# Fitting an antibody to the archaeal protein Alba

This site on Alba, an archaeal DNA/RNA-binding protein, posed a mixed chemical problem. Leucine, methionine and phenylalanine side chains lay near glutamates and lysines, so an antibody had to cover greasy surface without leaving charges stranded away from water.

Target sequence: MPHESAILIGKKPPMNYVLACLTSFHEGAEEVVIKARGRSITTAVDVVEIVRRKFMPSAVVKEIKIGTEEVPLREGTGTKRASSIMIKLGKKSEA

Starting antibody Fv: VH: QVQLVQSGAEVKKPGASVKVSCKASGYFFKVLVIHWVRQAPGQGLEWMGRIIAHNGKTKYAPRLQDRVTMTRDTSTSTVYMELSSLRSEDTAVYYCARLDPFSKAYWGQGTTVTVSS VL: DVVMTQSPLSLPVTLGQPASISCKSSQSLVRSSGNTYLNWFQQRPGQSPRRLIYEVSNRDSGVPDRFSGSGSGTDFTLKISRVEAEDVGVYYCMQDYNAPWTFGQGTRLEIK

A model of the two together, with the target as the first chain:
Amino acid sequence: MPHESAILIGKKPPMNYVLACLTSFHEGAEEVVIKARGRSITTAVDVVEIVRRKFMPSAVVKEIKIGTEEVPLREGTGTKRASSIMIKLGKKSEA
Amino acid sequence: QVQLVQSGAEVKKPGASVKVSCKASGYFFKVLVIHWVRQAPGQGLEWMGRIIAHNGKTKYAPRLQDRVTMTRDTSTSTVYMELSSLRSEDTAVYYCARLDPFSKAYWGQGTTVTVSS
Amino acid sequence: DVVMTQSPLSLPVTLGQPASISCKSSQSLVRSSGNTYLNWFQQRPGQSPRRLIYEVSNRDSGVPDRFSGSGSGTDFTLKISRVEAEDVGVYYCMQDYNAPWTFGQGTRLEIK
């Protein structure tokens, strides 16, 4: 299985992630994967909706997966659990 | 509505350079990818390349890559196409265009470049 | 480079009658996703080109429904169901599958 790159949603302004998504499509990607954890999940949905509603009206959400991931603790060793989302955005196919 | 307004006609001698501007308005400039397409008199369309406004990355047609440079200025929402070492066969109308397959296409009005001795 | 071949190169049509333009590519324009990278443009006399169709069959915004595109793989067709006077111009197919993007030679549509 080829390794697929994804846009990891963090604390940057939503437009940074929107631009990264659009740039990926403009460089030839047929699908873009958006991933987020915890509080960034809301931002991921916002980014997808901005792309779809404002910039790529032909784009569709092809897949959504939710889950739980182990995330390294900010301090110390070990992990904590966080809610996660993966959103796959692609071009609408008509015929 | 996206508008693409190009600079005026140019007359050049062989061996010179020309720089055509394309000012975008009516949309967030950084989301645009601007393509350049030229059309020699009585001929079809030739793709020259494109520039991604947000990061300035370019891709050029191999036939032209040694002579073409595309740049942008985000502060003026303007894209530039420069063609060097001009030849008579570079006489054409030069268009900038937004050609995204997932949004409406928009074309500039064209810039006539004439290369003659 | 992908070569795009149009036929006919000249197409006289009676007003109100259908028109059909063929475009063939030198290689398949289909990616593994199933998306097909074929577009149609119209250029009226003295004007900039205008995109009519993207991805084989999708009309661009504002394009009348008398224009339709079809085809698969390497063989594509643009149809105008009822030609109107404003349809006079040159029609180009274009592939955006591989750089450099390439256009067909053009088909000049005229009212006879």

All structures and binding changes here were computed, with nothing measured at the bench. HC and LC mark the antibody's heavy and light chains, each numbered sequentially, and residues without a chain label are Alba's. Each candidate was compared with its parent, the best design up to that point.

## LC S33F and LC N58Y

With LC S33F and LC N58Y, computed binding went down sharply. LC S33 had hydrogen-bonded to E30, while LC N58 had only grazed E94. Phenylalanine cannot supply that bond, a possible cause, but the candidate had no reliable binding geometry to inspect.

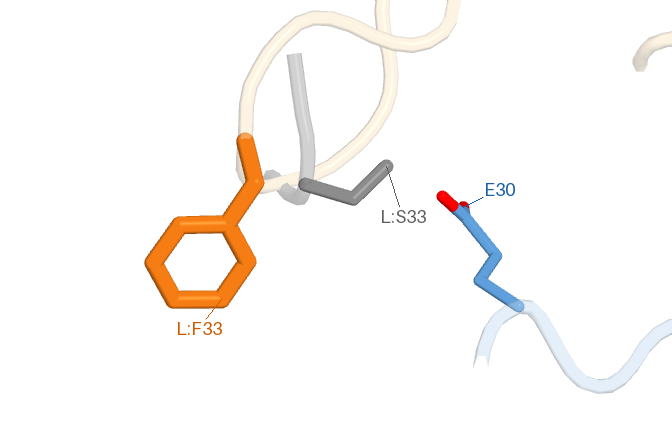
LC S33F overlaid on the parent's pose near E30, with the old side chain gray, the new one orange and the target blue. Only one of the repeated predictions is pictured each time, with dashes for its possible hydrogen bonds; the text counts only contacts that most of the models share.

## HC Y27R and HC K57E

Pairing HC Y27R with HC K57E sent computed binding far down, leaving no trustworthy pose. The tyrosine had rested against F55 and hydrogen-bonded to the K54 backbone, and the lysine had formed a salt bridge with E27. Lost aromatic packing and repulsion between glutamates may both have contributed.

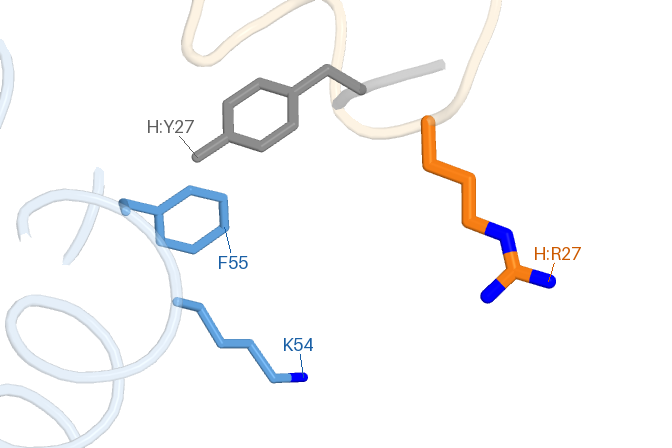
HC Y27R beside K54 and F55.

## HC Y27F and HC V31L

HC Y27F and HC V31L lowered computed binding steeply. The first removed the hydroxyl that probably bonded to K54, and the second reshaped a side chain nestled against L19, L22 and F55. Both mutations were conservative, yet the antibody could no longer be placed confidently.

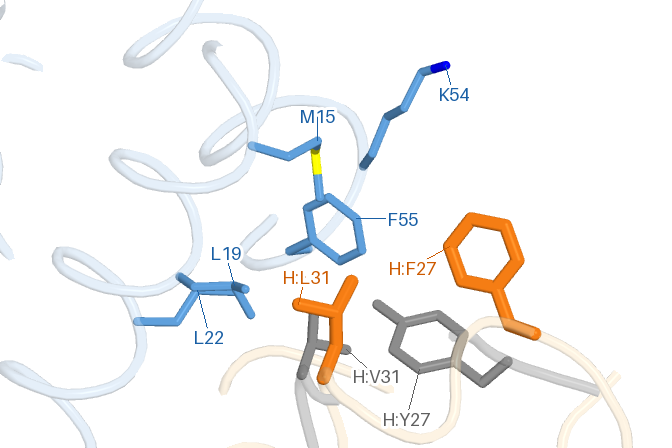
HC V31L and HC Y27F with M15, L19, L22, K54 and F55.

## HC F102W and LC S33N

After HC F102W and LC S33N, computed binding went down. HC F102 had lain against F25, H26, M56 and K91, its backbone bonding to S58, while LC S33 had bonded to E30. Both replacements were larger, but the uncertain pose could not show whether either fitted.

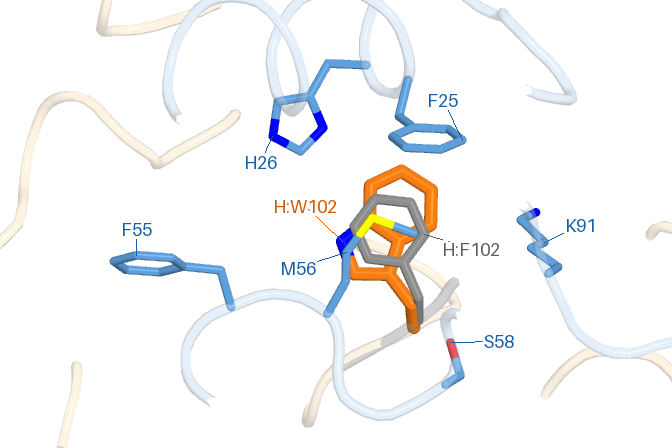
HC F102W among F25, H26, M56 and K91.

## LC N35P and LC N58L

The candidate carrying LC N35P and LC N58L showed a large drop in computed binding and no dependable pose. LC N35 had hydrogen-bonded to E30, whereas LC N58 was peripheral. Proline lacks a hydrogen-bond donor and may also have bent the loop.

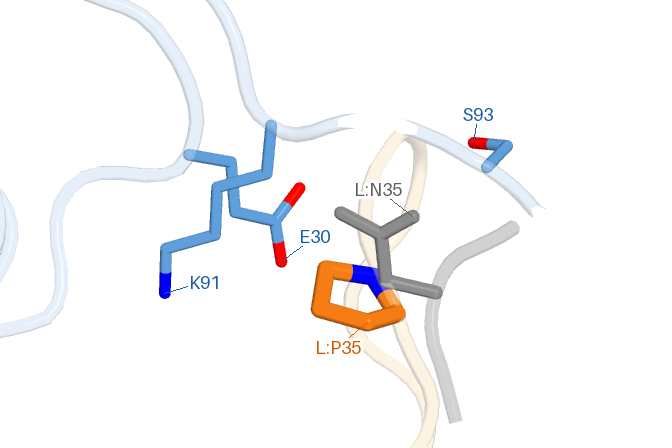
LC N35P near E30, K91 and S93.

## LC R31K, LC S33K and LC N35K

Together, LC R31K, LC S33K and LC N35K drove computed binding far down, with no clear placement. All three original residues had touched E30. Lysine can complement glutamate, but this cluster may have crowded like charges together while disrupting short hydrogen bonds.

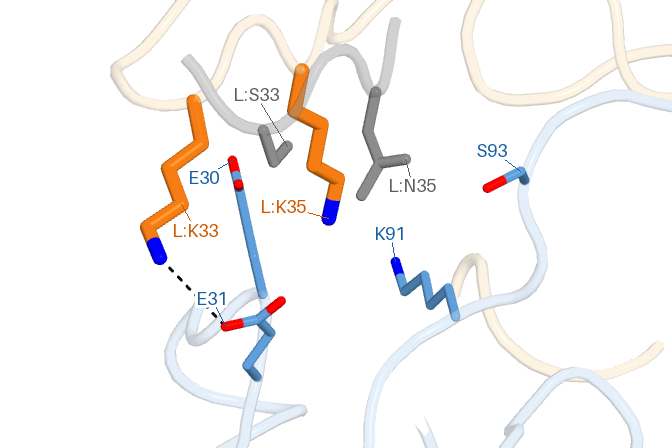
LC N35K and LC S33K with E30, E31, K91 and S93.

## HC F102W and LC R31K

With HC F102W and LC R31K, computed binding went up, and both entered the parent. Tryptophan kept the contacts with F25, H26 and M56 but lost those with K91 and S58. LC K31 only brushed E30, where arginine had packed. The broader ring may have covered the hydrophobic patch better, although its earlier loss alongside LC S33N suggested that the accompanying mutation mattered.

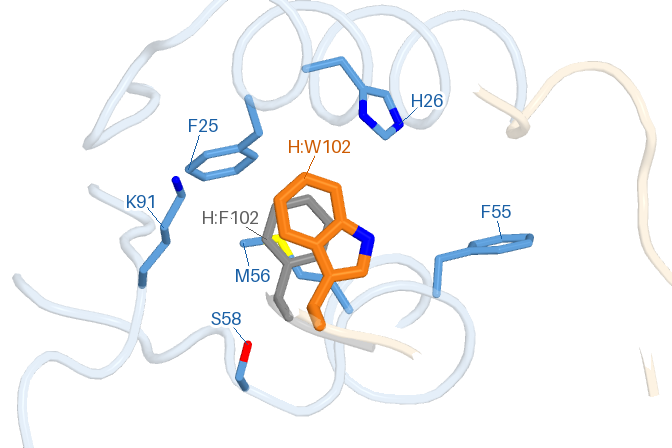
HC F102W with F25, H26, M56, S58 and K91.

## HC D100L and LC S33F

HC D100L plus LC S33F brought computed binding down, and the antibody adopted a different pose. HC D100 had skimmed H26, whereas leucine met T23. LC F33 gave up E30 for F25, M56, A59, G90 and K91, with a backbone bond to S58. The new ring may have competed for the patch that HC W102 had occupied.

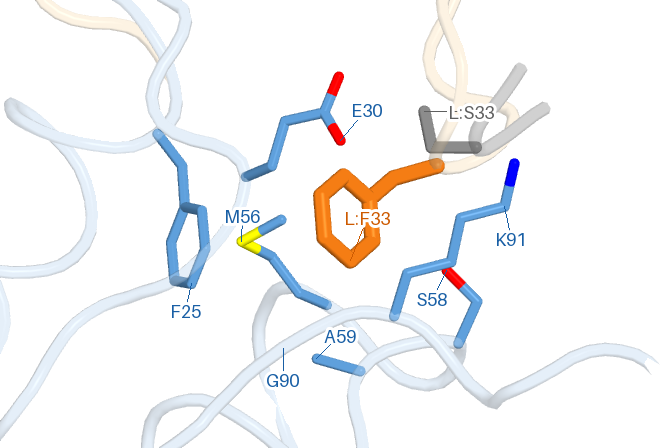
LC S33F with F25, E30, M56 and K91, the parent overlaid on the new pose.

## HC V31Y and HC W102F

Introducing HC V31Y and HC W102F reduced computed binding. Tyrosine kept valine's hydrophobic partners and reached M15, but lost a backbone hydrogen bond to H26. The restored phenylalanine also lost H26, while picking up S58, A59 and K91. Among other shifts, HC I52 left E27. A looser hold around H26 and E27 plausibly outweighed the gains.

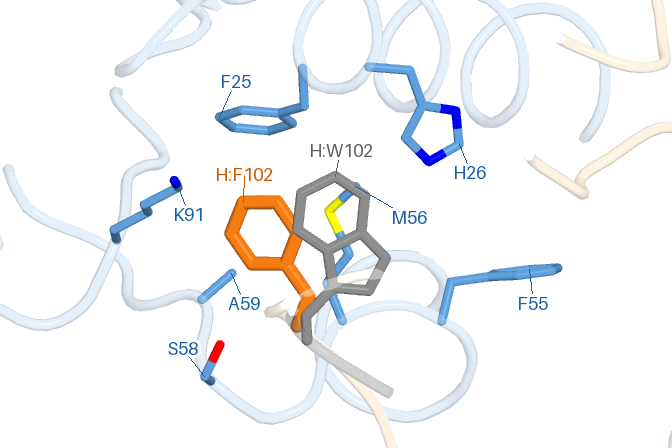
HC W102F with F25, H26, M56, S58, A59 and K91.

## HC V33N and LC S33K

HC V33N and LC S33K raised computed binding sharply, making this candidate the parent. Asparagine sat against H26 as valine had. Lysine exchanged serine's hydrogen bond to E30 for a salt bridge with E31, while still touching E30. Elsewhere, HC N55 gained a bond to E27 and HC H54 lost one to T23. Lysine's reach and charge offered a likely explanation, with LC N35 left intact this time, but neither mutation was tested alone.

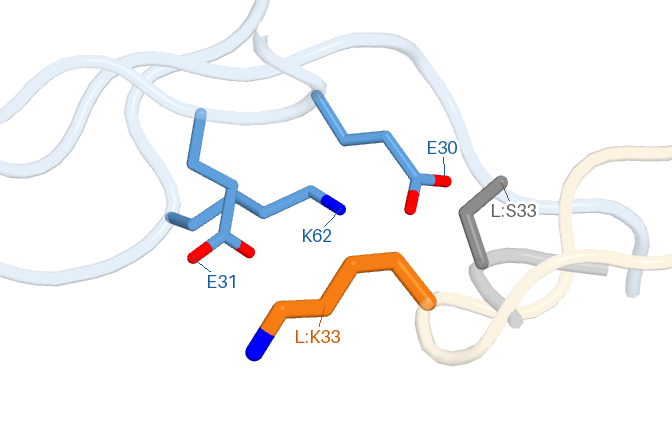
LC S33K near E30, E31 and K62.

## HC K30L, HC K57N and LC A99L

When HC K30L, HC K57N and LC A99L were combined, computed binding rose, and all three were carried forward. HC L30 kept lysine's contact with L19, perhaps as a better hydrophobic match. HC N57 replaced the salt bridge to E27 with a hydrogen bond, and LC position 99 made no consistent contact before or after. HC F28 also gained F55, and HC H54 recovered its bond to T23. The individual contributions could not be separated.

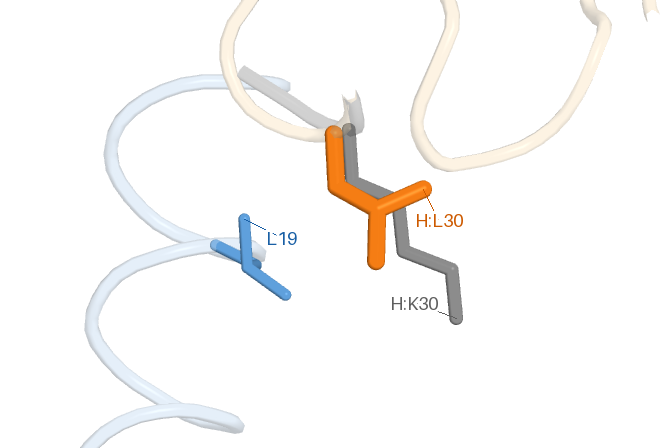
HC K30L beside L19.

## HC H54Y and LC Y37F

HC H54Y with LC Y37F cut computed binding heavily and left the pose unresolved. The histidine had touched L19 and hydrogen-bonded to T23, while LC Y37 had bonded to E30. Enlarging one ring and stripping the other's hydroxyl may have broken both bonds.

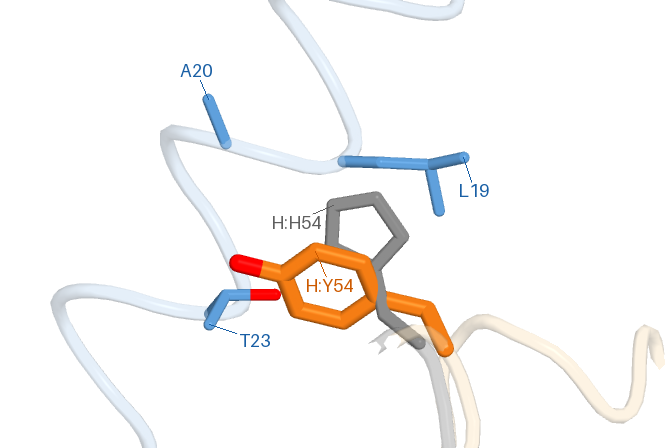
HC H54Y overlaid on the parent's pose with L19, A20 and T23.

## HC V31A, HC L32H and LC K31Y

Following HC V31A, HC L32H and LC K31Y, computed binding plunged. The valine had contacted L22 and F55, the leucine had grazed H26, and the lysine had leaned on E30. Lost hydrophobic contact or lost positive charge could have been responsible, but no reliable structure emerged.

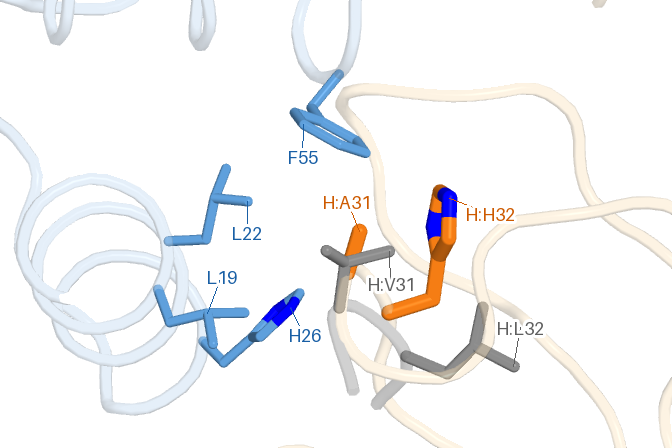
HC V31A and HC L32H overlaid on the parent's pose with L19, L22, H26 and F55.

## HC V31I and LC N35D

HC V31I and LC N35D took computed binding far down, without a credible pose. Isoleucine added bulk where valine had met L22 and F55. LC N35 had been bonding to the K92 backbone, and aspartate removed its side-chain donor while possibly repelling nearby E30.

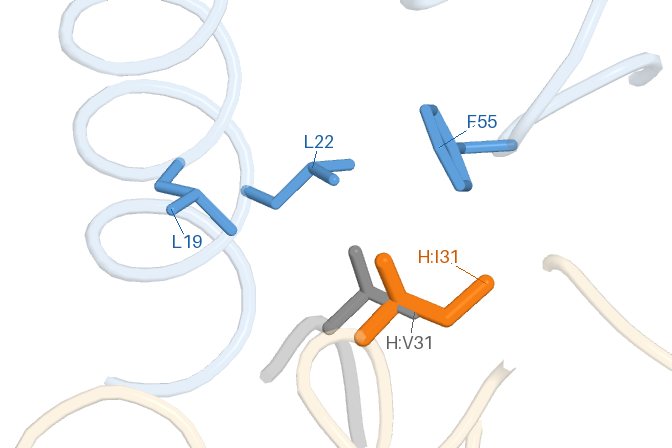
HC V31I overlaid on the parent's pose with L19, L22 and F55.

## HC I52F and HC W102F

With HC I52F and HC W102F, computed binding fell steeply and placement became uncertain. HC I52 had fitted against T23, H26 and E27, and HC W102 against F25, H26, M56 and K91. Earlier designs had docked with HC F102, so the rigid ring at HC position 52 was a suspect, though unproven.

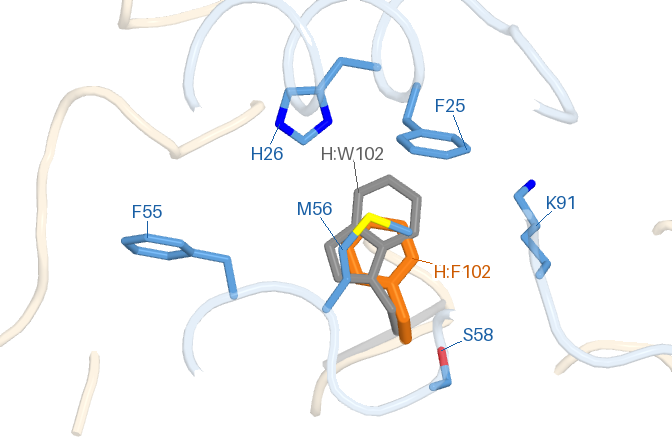
HC W102F overlaid on the parent's pose with F25, H26, M56 and K91.

## The resulting design and what Alba favored

The best design carried HC K30L, HC V33N, HC K57N, HC F102W, LC R31K, LC S33K and LC A99L. Its computed binding was far above the start's, with a confidently predicted interface.

Final sequence: VH: QVQLVQSGAEVKKPGASVKVSCKASGYFFLVLNIHWVRQAPGQGLEWMGRIIAHNGNTKYAPRLQDRVTMTRDTSTSTVYMELSSLRSEDTAVYYCARLDPWSKAYWGQGTTVTVSS VL: DVVMTQSPLSLPVTLGQPASISCKSSQSLVKSKGNTYLNWFQQRPGQSPRRLIYEVSNRDSGVPDRFSGSGSGTDFTLKISRVEAEDVGVYYCMQDYNLPWTFGQGTRLEIK

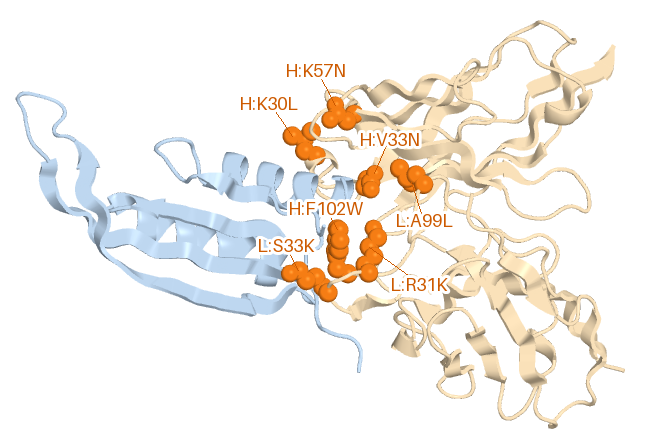
The final complex, with Alba pale blue, the antibody pale orange and the mutated side chains as orange spheres.

The predictions favored hydrophobic cover for M15, L19, L22 and F55, supplied by aromatic HC Y27 and HC F28 and aliphatic HC L30 and HC V31. They also favored a broad ring at HC W102 against F25, H26 and M56, with HC N33 and HC I52 also meeting H26.

At the polar positions, the preferred design offered hydrogen bonds from HC H54 to T23, HC N55 and HC N57 to E27, LC Y37 to E30, and LC N35 to the K92 backbone. LC K31 and LC K33 put positive charge beside E30 and E31.

Because mutations always came in groups, the cautions were tentative. The predictions argued against replacing HC V31 or LC N35, placing acids beside Alba's glutamates, and swapping E30's hydrogen-bond partners for phenylalanine.